Side-chain replacements in a nanobody against ClpS

The starting design is a 120-residue nanobody modelled against ClpS, the gammaproteobacterial adapter protein of the ATP-dependent Clp protease. Its CDR2 and neighbouring framework sit against target loops, while CDR3 runs along a strand and reaches a helix. All structures here are predictions, and effects on binding are computed from them rather than measured.

Target sequence: MSKLKDSLLVLNQGSDVDPSQPNQDDGLLLAPDKPALKRPSMYQVVMLNDDFTPMHFVVEVLVRFFAMNEEKATQVMLAVHTQGKAVCGIYSKDIAETKVAQVNEYSAECDHPLLCELQKQD

Starting nanobody sequence: DVQLVESGGGLVQPGGSLRLSCAASGDISSIGLFGWYRQAPGKQRELVATILRNGSTNYADSVKGRFTISRDNAKNTVYLQMNSLRPEDTAVYYCNAKRLTRSLSVENYWGQGTLVTVSS

In silico complex, binder last:
């Protein structure tokens, strides 16, 4: 499923009771064209490396705000340090915005320069 | 739409002091932190000090106790007081500001750099 024609994504697919099948059918095969479906864009919360925030604090943030266990949080923290950034989670826009705000505010309150940013996933 | 203008670099003897300034202008209300970076010849640019909007500071180990970052909000200026300078502090010093946009992207703004040379 990968073909969407509308303003967001092209819905593909044929189910086998495809409405495009002429004269074969059930009532569903005669349904009129459906309006374009609106699909929410998904957003990545991306954590950015800095050279000053302690590793244990990064792990704490990942556990607290992204519901990771300590093993996963450690893996993501290491990816941030080695790759410069890492995705912490993928959410709807409102949730991702809330996560960015929460992390950035908590980090500043704890005197750390740690930042997250939002990236649209497409 | 943020401009950073650095000043205060120059030639100084070991053990001397310099004060760098970074004047910020433009849309500065959404800047979350300022930083000073430096780049010595042949080396990668490194973070030296940060100051958060709430005034909290952090320093590289190599400069702790000798350098102080500070901010004058009335002048929209960030300072780096550099004391007990050593030849290894020789570098081009850059001011950085990180602005969180309304779309929650992080934009980095850089000054053009000011050269500090510590040599007898």
């Amino acid at each position: 499923m990968s073909k969407l024609k509308d303003s967001l994504l092209v819905l593909n697919q044929g189910s086998d009771v495809d409405p495009s099948q002429p004269n074969q059918d059930d009532g569903l095969l005669l349904a009129p064209d459906k309006p374009a479906l609106k699909r929410p864009s998904m957003y990545q919360v991306v954590m950015l490396n800095d050279d000053f925030t302690p590793m244990h604090f990064v792990v704490e943030v990942l556990v607290r705000f992204f519901a990771m266990n300590e093993e996963k949080a450690t893996q993501v923290m290491l990816a941030v340090h080695t790759q410069g950034k890492a995705v912490c989670g993928i959410y709807s826009k409102d949730i991702a915005e809330t996560k960015v705000a929460q992390v950035n505010e908590y980090s500043a309150e704890c005197d750390h320069p740690l930042l997250c940013e939002l990236q649209k996933q497409d | 739409d943020v401009q950073l203008v650095e000043s205060g670099g120059g030639l100084v003897q070991p053990g001397g002091s310099l004060r760098l300034s970074c004047a910020a202008s433009g849309d500065i209300s959404s800047i979350g932190l300022f930083g000073w970076y430096r780049q010595a010849p042949g080396k990668q640019r490194e973070l030296v000090a940060t100051i958060l909007r709430n005034g909290s500071t952090n320093y590289a180990d190599s400069v702790k106790g000798r350098f102080t970052i500070s901010r004058d909000n009335a002048k929209n200026t960030v300072y780096l007081q550099m004391n007990s300078l050593r030849p290894e502090d020789t570098a081009v010093y850059y001011c950085n500001a990180k602005r969180l946009t309304r779309s929650l992207s992080v934009e980095n703004y850089w000054g053009q750099g000011t050269l500090v040379t510590v040599s007898s």

Numbering is sequential along each chain, with no antibody scheme. Binder Leu47, Thr50, Asn58 and Ala60 gather around target Phe52. Binder Leu52 rests against target Ala108, Asp111, His112 and Pro113, flanked by hydrogen bonds from Asn54, Ser56 and Asn58. Binder Leu33 and Lys98 meet target Leu115, and binder Leu104 and Val106 lie along the target strand at Glu117 and Leu118. Each design is compared with the working design, the best so far, and all replacements are in the binder.

The first design combines L52I, S56R, Y59R and S103N, and its predicted affinity is far lower. The model cannot place it reliably. Binder Tyr59 and Ser103 only graze the target, so the likelier causes are the altered branching at 52 or the long arginine where Ser56 hydrogen-bonded to target Asp111.

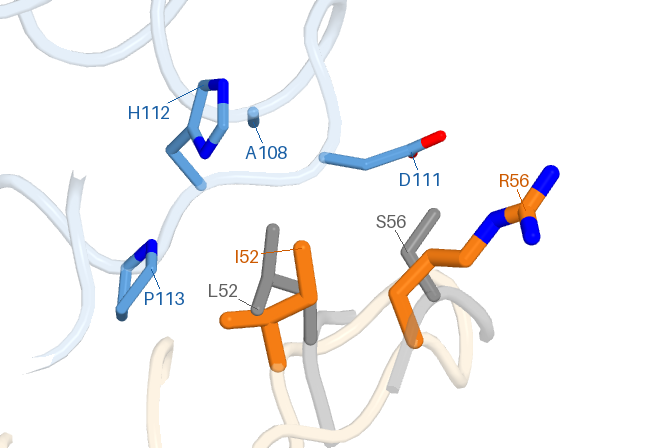
L52I and S56R beside target Ala108, Asp111, His112 and Pro113, with old side chains gray, new ones orange and target residues blue. Each close-up shows one of several predicted models, with close polar atoms joined by dashes; the text goes by what most predictions agree on, which may be fewer bonds.

With L52F alone, the nanobody is much less likely to bind, by the model. No dependable complex emerges. Phenylalanine keeps the position hydrophobic, but its rigid ring probably fits poorly where leucine nestled between target Ala108 and Pro113.

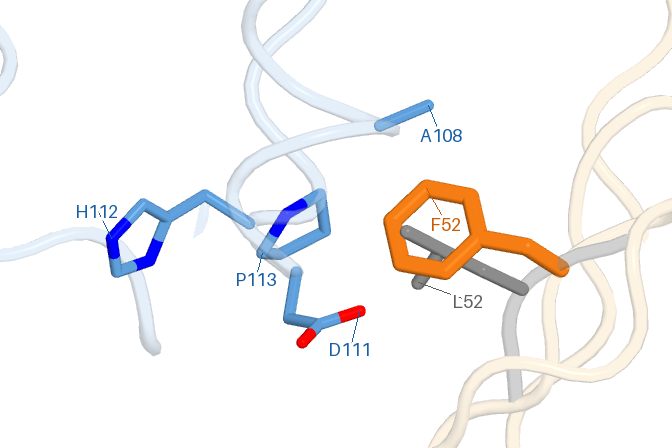
L52F with target Ala108, Asp111, His112 and Pro113.

L52E also lowers predicted affinity sharply. The binding position becomes uncertain, plausibly because a carboxylate now occupies a largely nonpolar contact and faces the like charge of target Asp111.

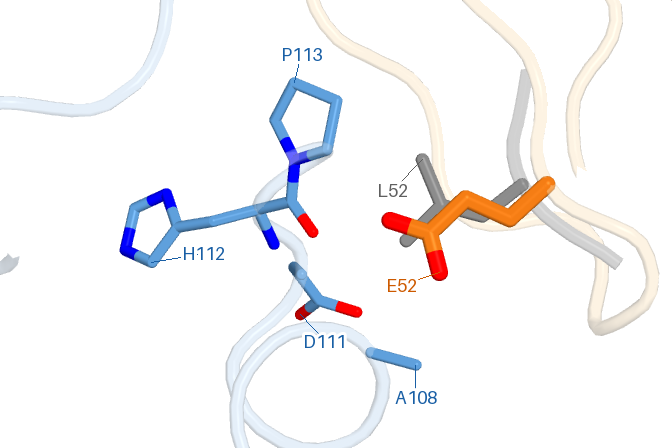
L52E among target Ala108, Asp111, His112 and Pro113.

Together, L33K, L52M, Y59W and L104D make binding far less likely in the model, which finds no settled arrangement. Three contacting leucines go at once. Lysine brings charge to target Pro113 and Leu115, and aspartate brings it near target Val100, Leu118 and the acidic Glu97. Either could be costly, but their effects cannot be separated from the rest.

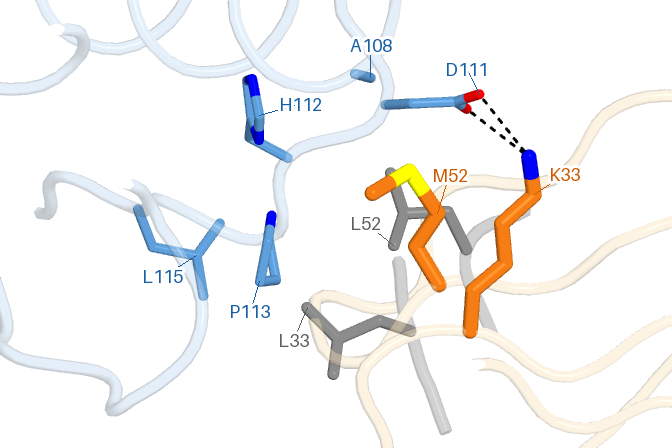
L52M and L33K near target Ala108, Asp111, His112, Pro113 and Leu115.

Predicted affinity falls steeply for L52I, S56L, L100S and L104S. The complex is unresolved. Serine at 104 is too small to cover target Val100 and Leu118 as leucine did, and leucine at 56 cannot hydrogen-bond to target Asp111, though no single cause is isolated.

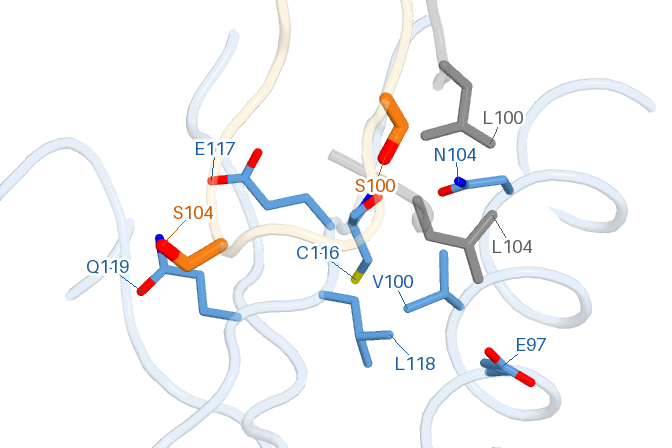
L104S and L100S laid onto the earlier design's pose, with target Glu97, Val100, Asn104 and Cys116 to Gln119.

The single replacement N58Y leaves the design much less likely to bind, by the model. Binder Asn58 both touched target Phe52 and hydrogen-bonded to the backbone of target Asp111. Tyrosine might seem a natural partner for Phe52, but no reliable fit appears, suggesting that the site needs the compact amide.

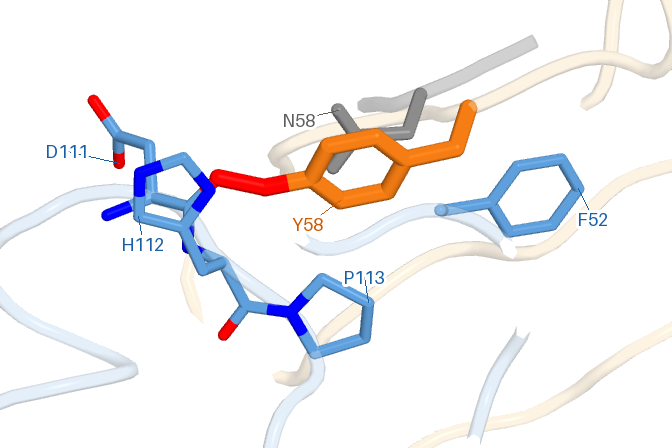
N58Y with target Phe52, Asp111, His112 and Pro113.

For L104K, predicted affinity is far lower. Lysine could in principle pair with target Glu97, yet the model no longer settles on a complex. Leucine's branched, nonpolar tip against target Val100 and Leu118 appears to be worth more than that possible salt bridge.

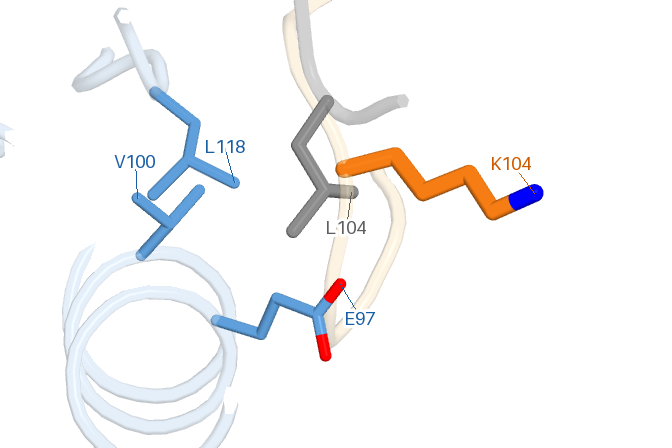
L104K beside target Glu97, Val100 and Leu118.

L100Q raises predicted affinity. The leucine only brushed target Asn104 and Cys116, whereas glutamine hydrogen-bonds to Asn104 and to the backbone of Cys116. An amide with this reach seems to make use of polar groups that leucine could not satisfy. Although binder Leu33 loses its contact with target Leu115, this becomes the working design.

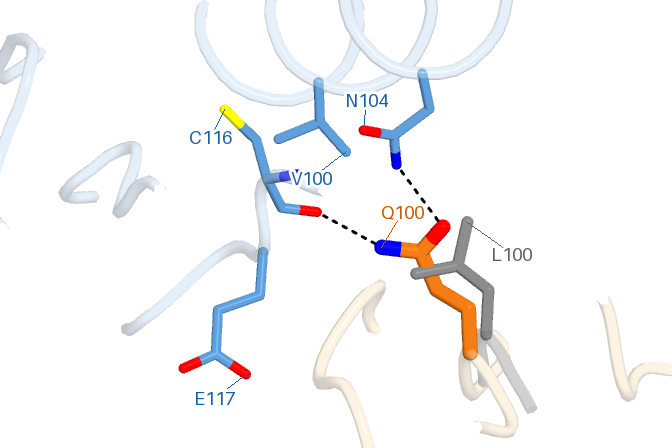
L100Q with target Val100, Asn104, Cys116 and Glu117.

Adding S56K and S103Y makes the nanobody far less likely to bind, by the model. Its placement is unreliable, despite the opposite charges of the new lysine and target Asp111. The lysine may be too long for this close contact, or the tyrosine may crowd the strand near target Leu118.

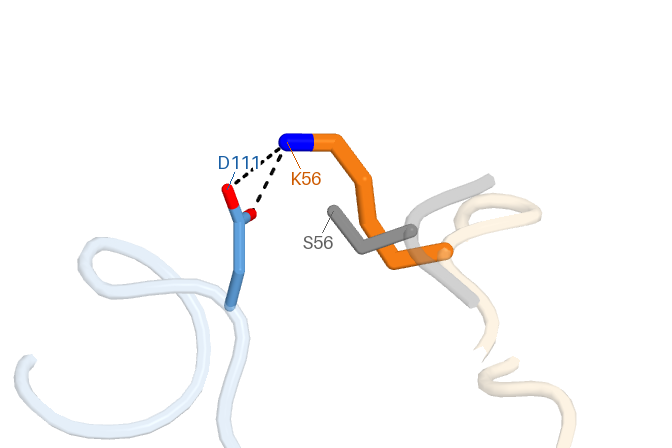
S56K next to target Asp111.

With Q100T, predicted affinity is lower. Both glutamine hydrogen bonds disappear, and threonine keeps no consistent contact with the target. It is polar too, but apparently too short to reach target Asn104 and Cys116, so Gln100 stays.

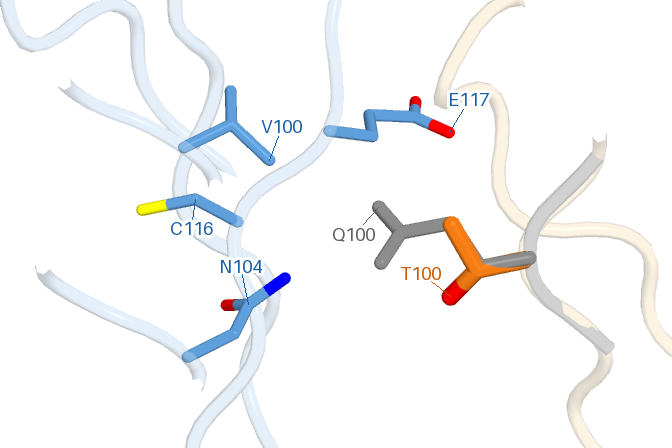
Q100T with target Val100, Asn104, Cys116 and Glu117.

S56A leaves predicted affinity essentially unchanged. Alanine still lies against target Asp111 without serine's hydrogen bond, and a bond from binder Ser105 to the backbone of target Leu118 also goes. Small size may therefore matter more at 56 than the hydroxyl does. The working design keeps serine for now.

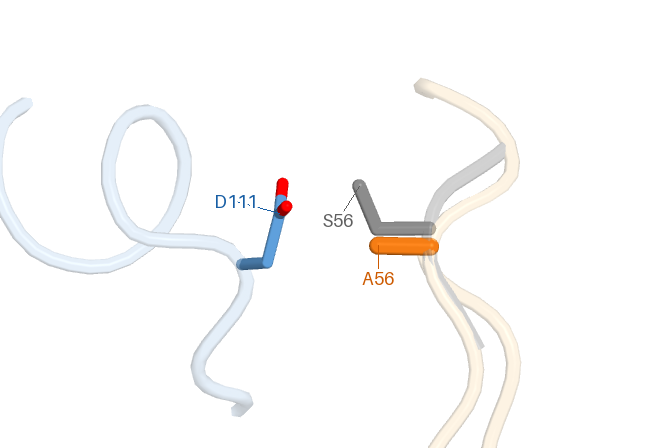
S56A next to target Asp111.

A design carrying S56N, Y59V, Q100L and L104I is much less likely to bind, by the model. No trustworthy complex forms. Leucine at 100 cannot make glutamine's hydrogen bonds, but the starting design docked with it, so the other replacements probably contribute. Isoleucine at 104, for instance, branches closer to the backbone and may sit differently against target Val100 and Leu118.

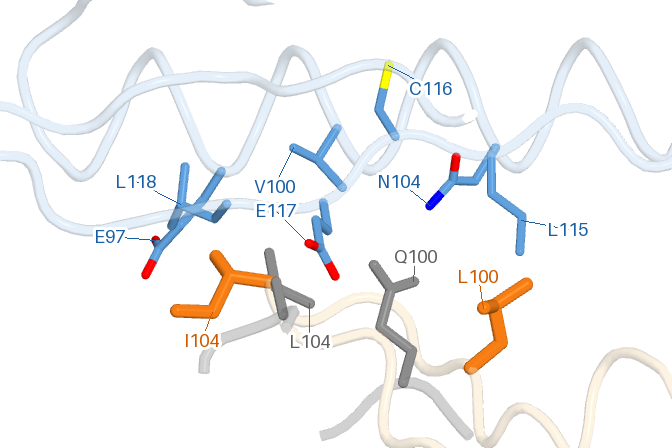
L104I and Q100L near target Glu97, Val100, Asn104 and Leu115 to Leu118.

N54L, Q100I, S103E and V106Y together bring a large drop in predicted affinity, and the model is unsure where the nanobody sits. The side chains that hydrogen-bonded at 54 and 100 become nonpolar, while a bulky ring replaces the valine against target Leu48 and Glu117. Any of these could contribute.

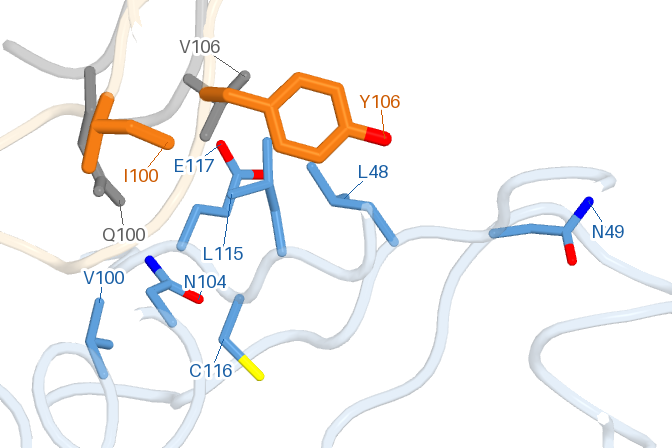
V106Y and Q100I laid onto the earlier design's pose, with target Leu48, Asn49, Val100, Asn104 and Leu115 to Glu117.

Pairing L52I with L104S makes binding much less likely in the model. Again there is no well-defined complex. The pair disturbs both the contact around target Pro113 and the one around target Leu118. It also appeared in an earlier design, and these two replacements now prove sufficient for a large loss, though their shares are unknown.

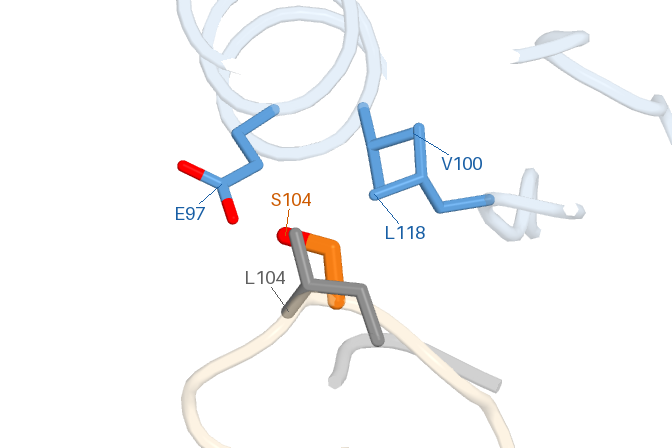
L104S beside target Glu97, Val100 and Leu118.

With R53K and S105R, predicted affinity is higher. Neither arginine nor lysine at 53 holds a lasting contact with the target. At 105, serine's hydrogen bond to the backbone of target Leu118 gives way to an arginine lying against target Gln119. That longer reach along the strand may explain the gain, although neither replacement is tested alone. Both enter the working design.

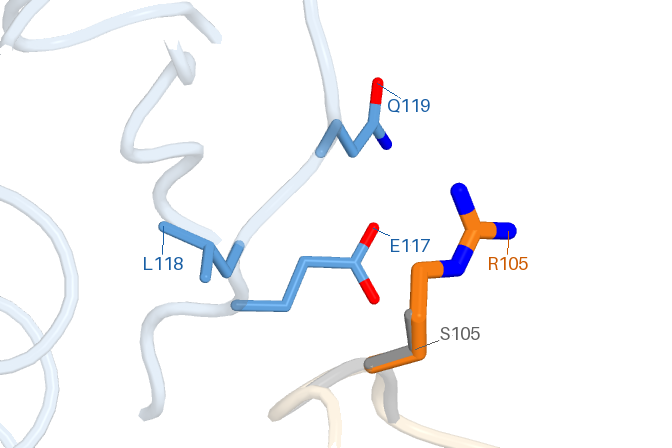
S105R with target Glu117, Leu118 and Gln119.

The combination L52A, N54T, S56L and Y59N is far less likely to bind, by the model, and has no reliable placement. Alanine would leave much of leucine's space by target His112 and Pro113 empty, threonine may miss the backbone of target Ala108, and leucine adds bulk beside target Asp111. All four lie in CDR2, and their effects are entangled.

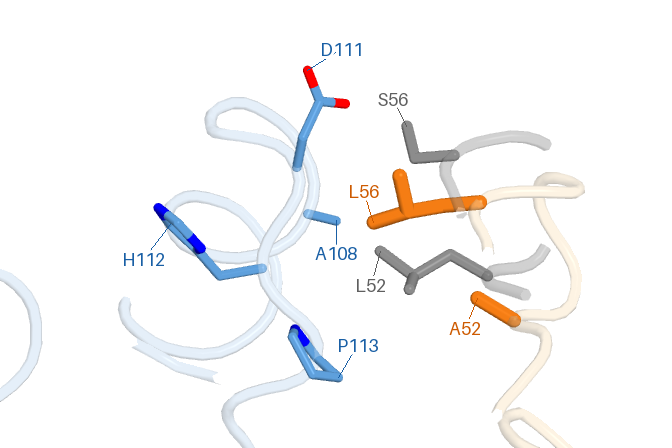
L52A and S56L among target Ala108, Asp111, His112 and Pro113.

T50M with L104H gives a much lower predicted affinity. This design does dock. Methionine keeps the contact with target Phe52 and adds Pro113, while histidine retains target Glu97 and Leu118 and the backbone hydrogen bond but loses target Val100. Elsewhere, binder Asn58 and Gln100 lose their bonds to the target backbone, and binder Ala60 leaves Phe52. One added contact seems to come with a looser fit across the interface.

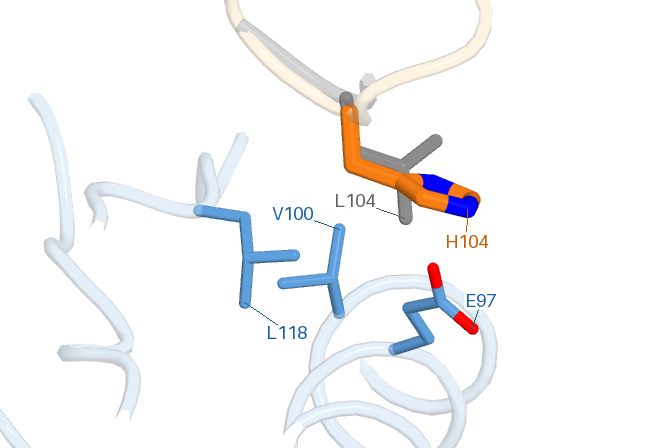
L104H beside target Glu97, Val100 and Leu118.

With G32L, F34Y, S56A and V106I, the nanobody is more likely to bind, by the model. Leu32 reaches target Leu115, which glycine did not. Ile106 keeps valine's contacts with target Leu48, Leu115 and Glu117, including the backbone hydrogen bond, while offering an extra carbon. Position 34 stays clear of the target, and Ala56 rests against target Asp111 without a hydrogen bond. Binder Leu33 regains target Leu115 and binder Leu52 regains target Asp111, though binder Gln100 loses its bond to target Cys116. Since S56A alone was neutral earlier, fuller nonpolar cover of Leu115 is a plausible explanation, but no one replacement can be credited. All four are kept.

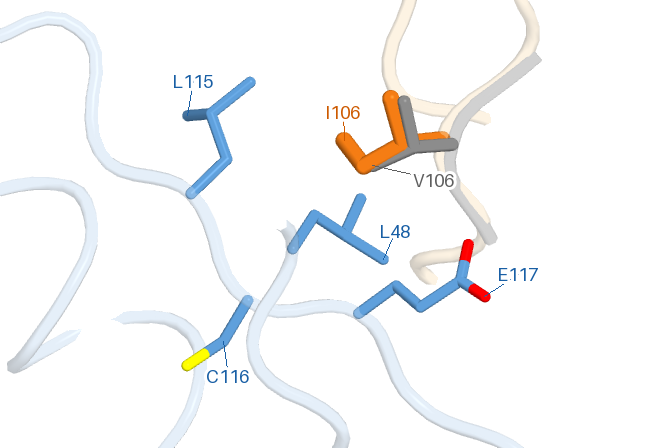
V106I with target Leu48, Leu115, Cys116 and Glu117.

This is the best design overall, carrying G32L, F34Y, R53K, S56A, L100Q, S105R and V106I. Its interface is modelled with confidence, and its predicted affinity is far higher than that of the starting design.

Final nanobody sequence: DVQLVESGGGLVQPGGSLRLSCAASGDISSILLYGWYRQAPGKQRELVATILKNGATNYADSVKGRFTISRDNAKNTVYLQMNSLRPEDTAVYYCNAKRQTRSLRIENYWGQGTLVTVSS

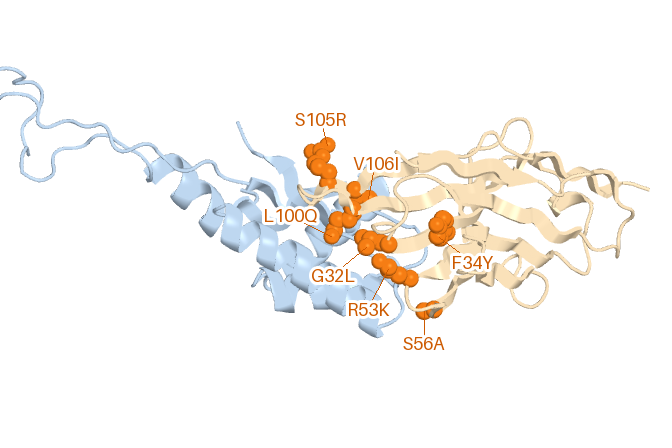
The whole final complex, with the target pale blue, the binder pale orange and side chains that differ from the start as orange spheres.

For this target, the predictions favor keeping two binder leucines: Leu52 against the Ala108 to Pro113 stretch, and Leu104 against target Val100 and Leu118, where it also pairs with the strand backbone. Every design that changes either fares much worse, though only phenylalanine and glutamate at 52 and lysine at 104 are tested singly. Around them, the predictions favor compact amides at binder positions 54 and 58 to meet the target backbone, a small residue at 56, and a glutamine at 100 long enough to reach target Asn104.

The best design also covers target Leu115 with binder Leu32, Leu33, Lys98 and Ile106, surrounds target Phe52 with Leu47, Thr50, Asn58 and Ala60, and extends Arg105 to target Gln119, although these contributions are not isolated. The predictions argue against aromatic rings at binder positions 52 and 58, charge in place of the two key leucines, and a short side chain at 100. Less certainly, they disfavor long side chains at 56, even those whose charge complements target Asp111.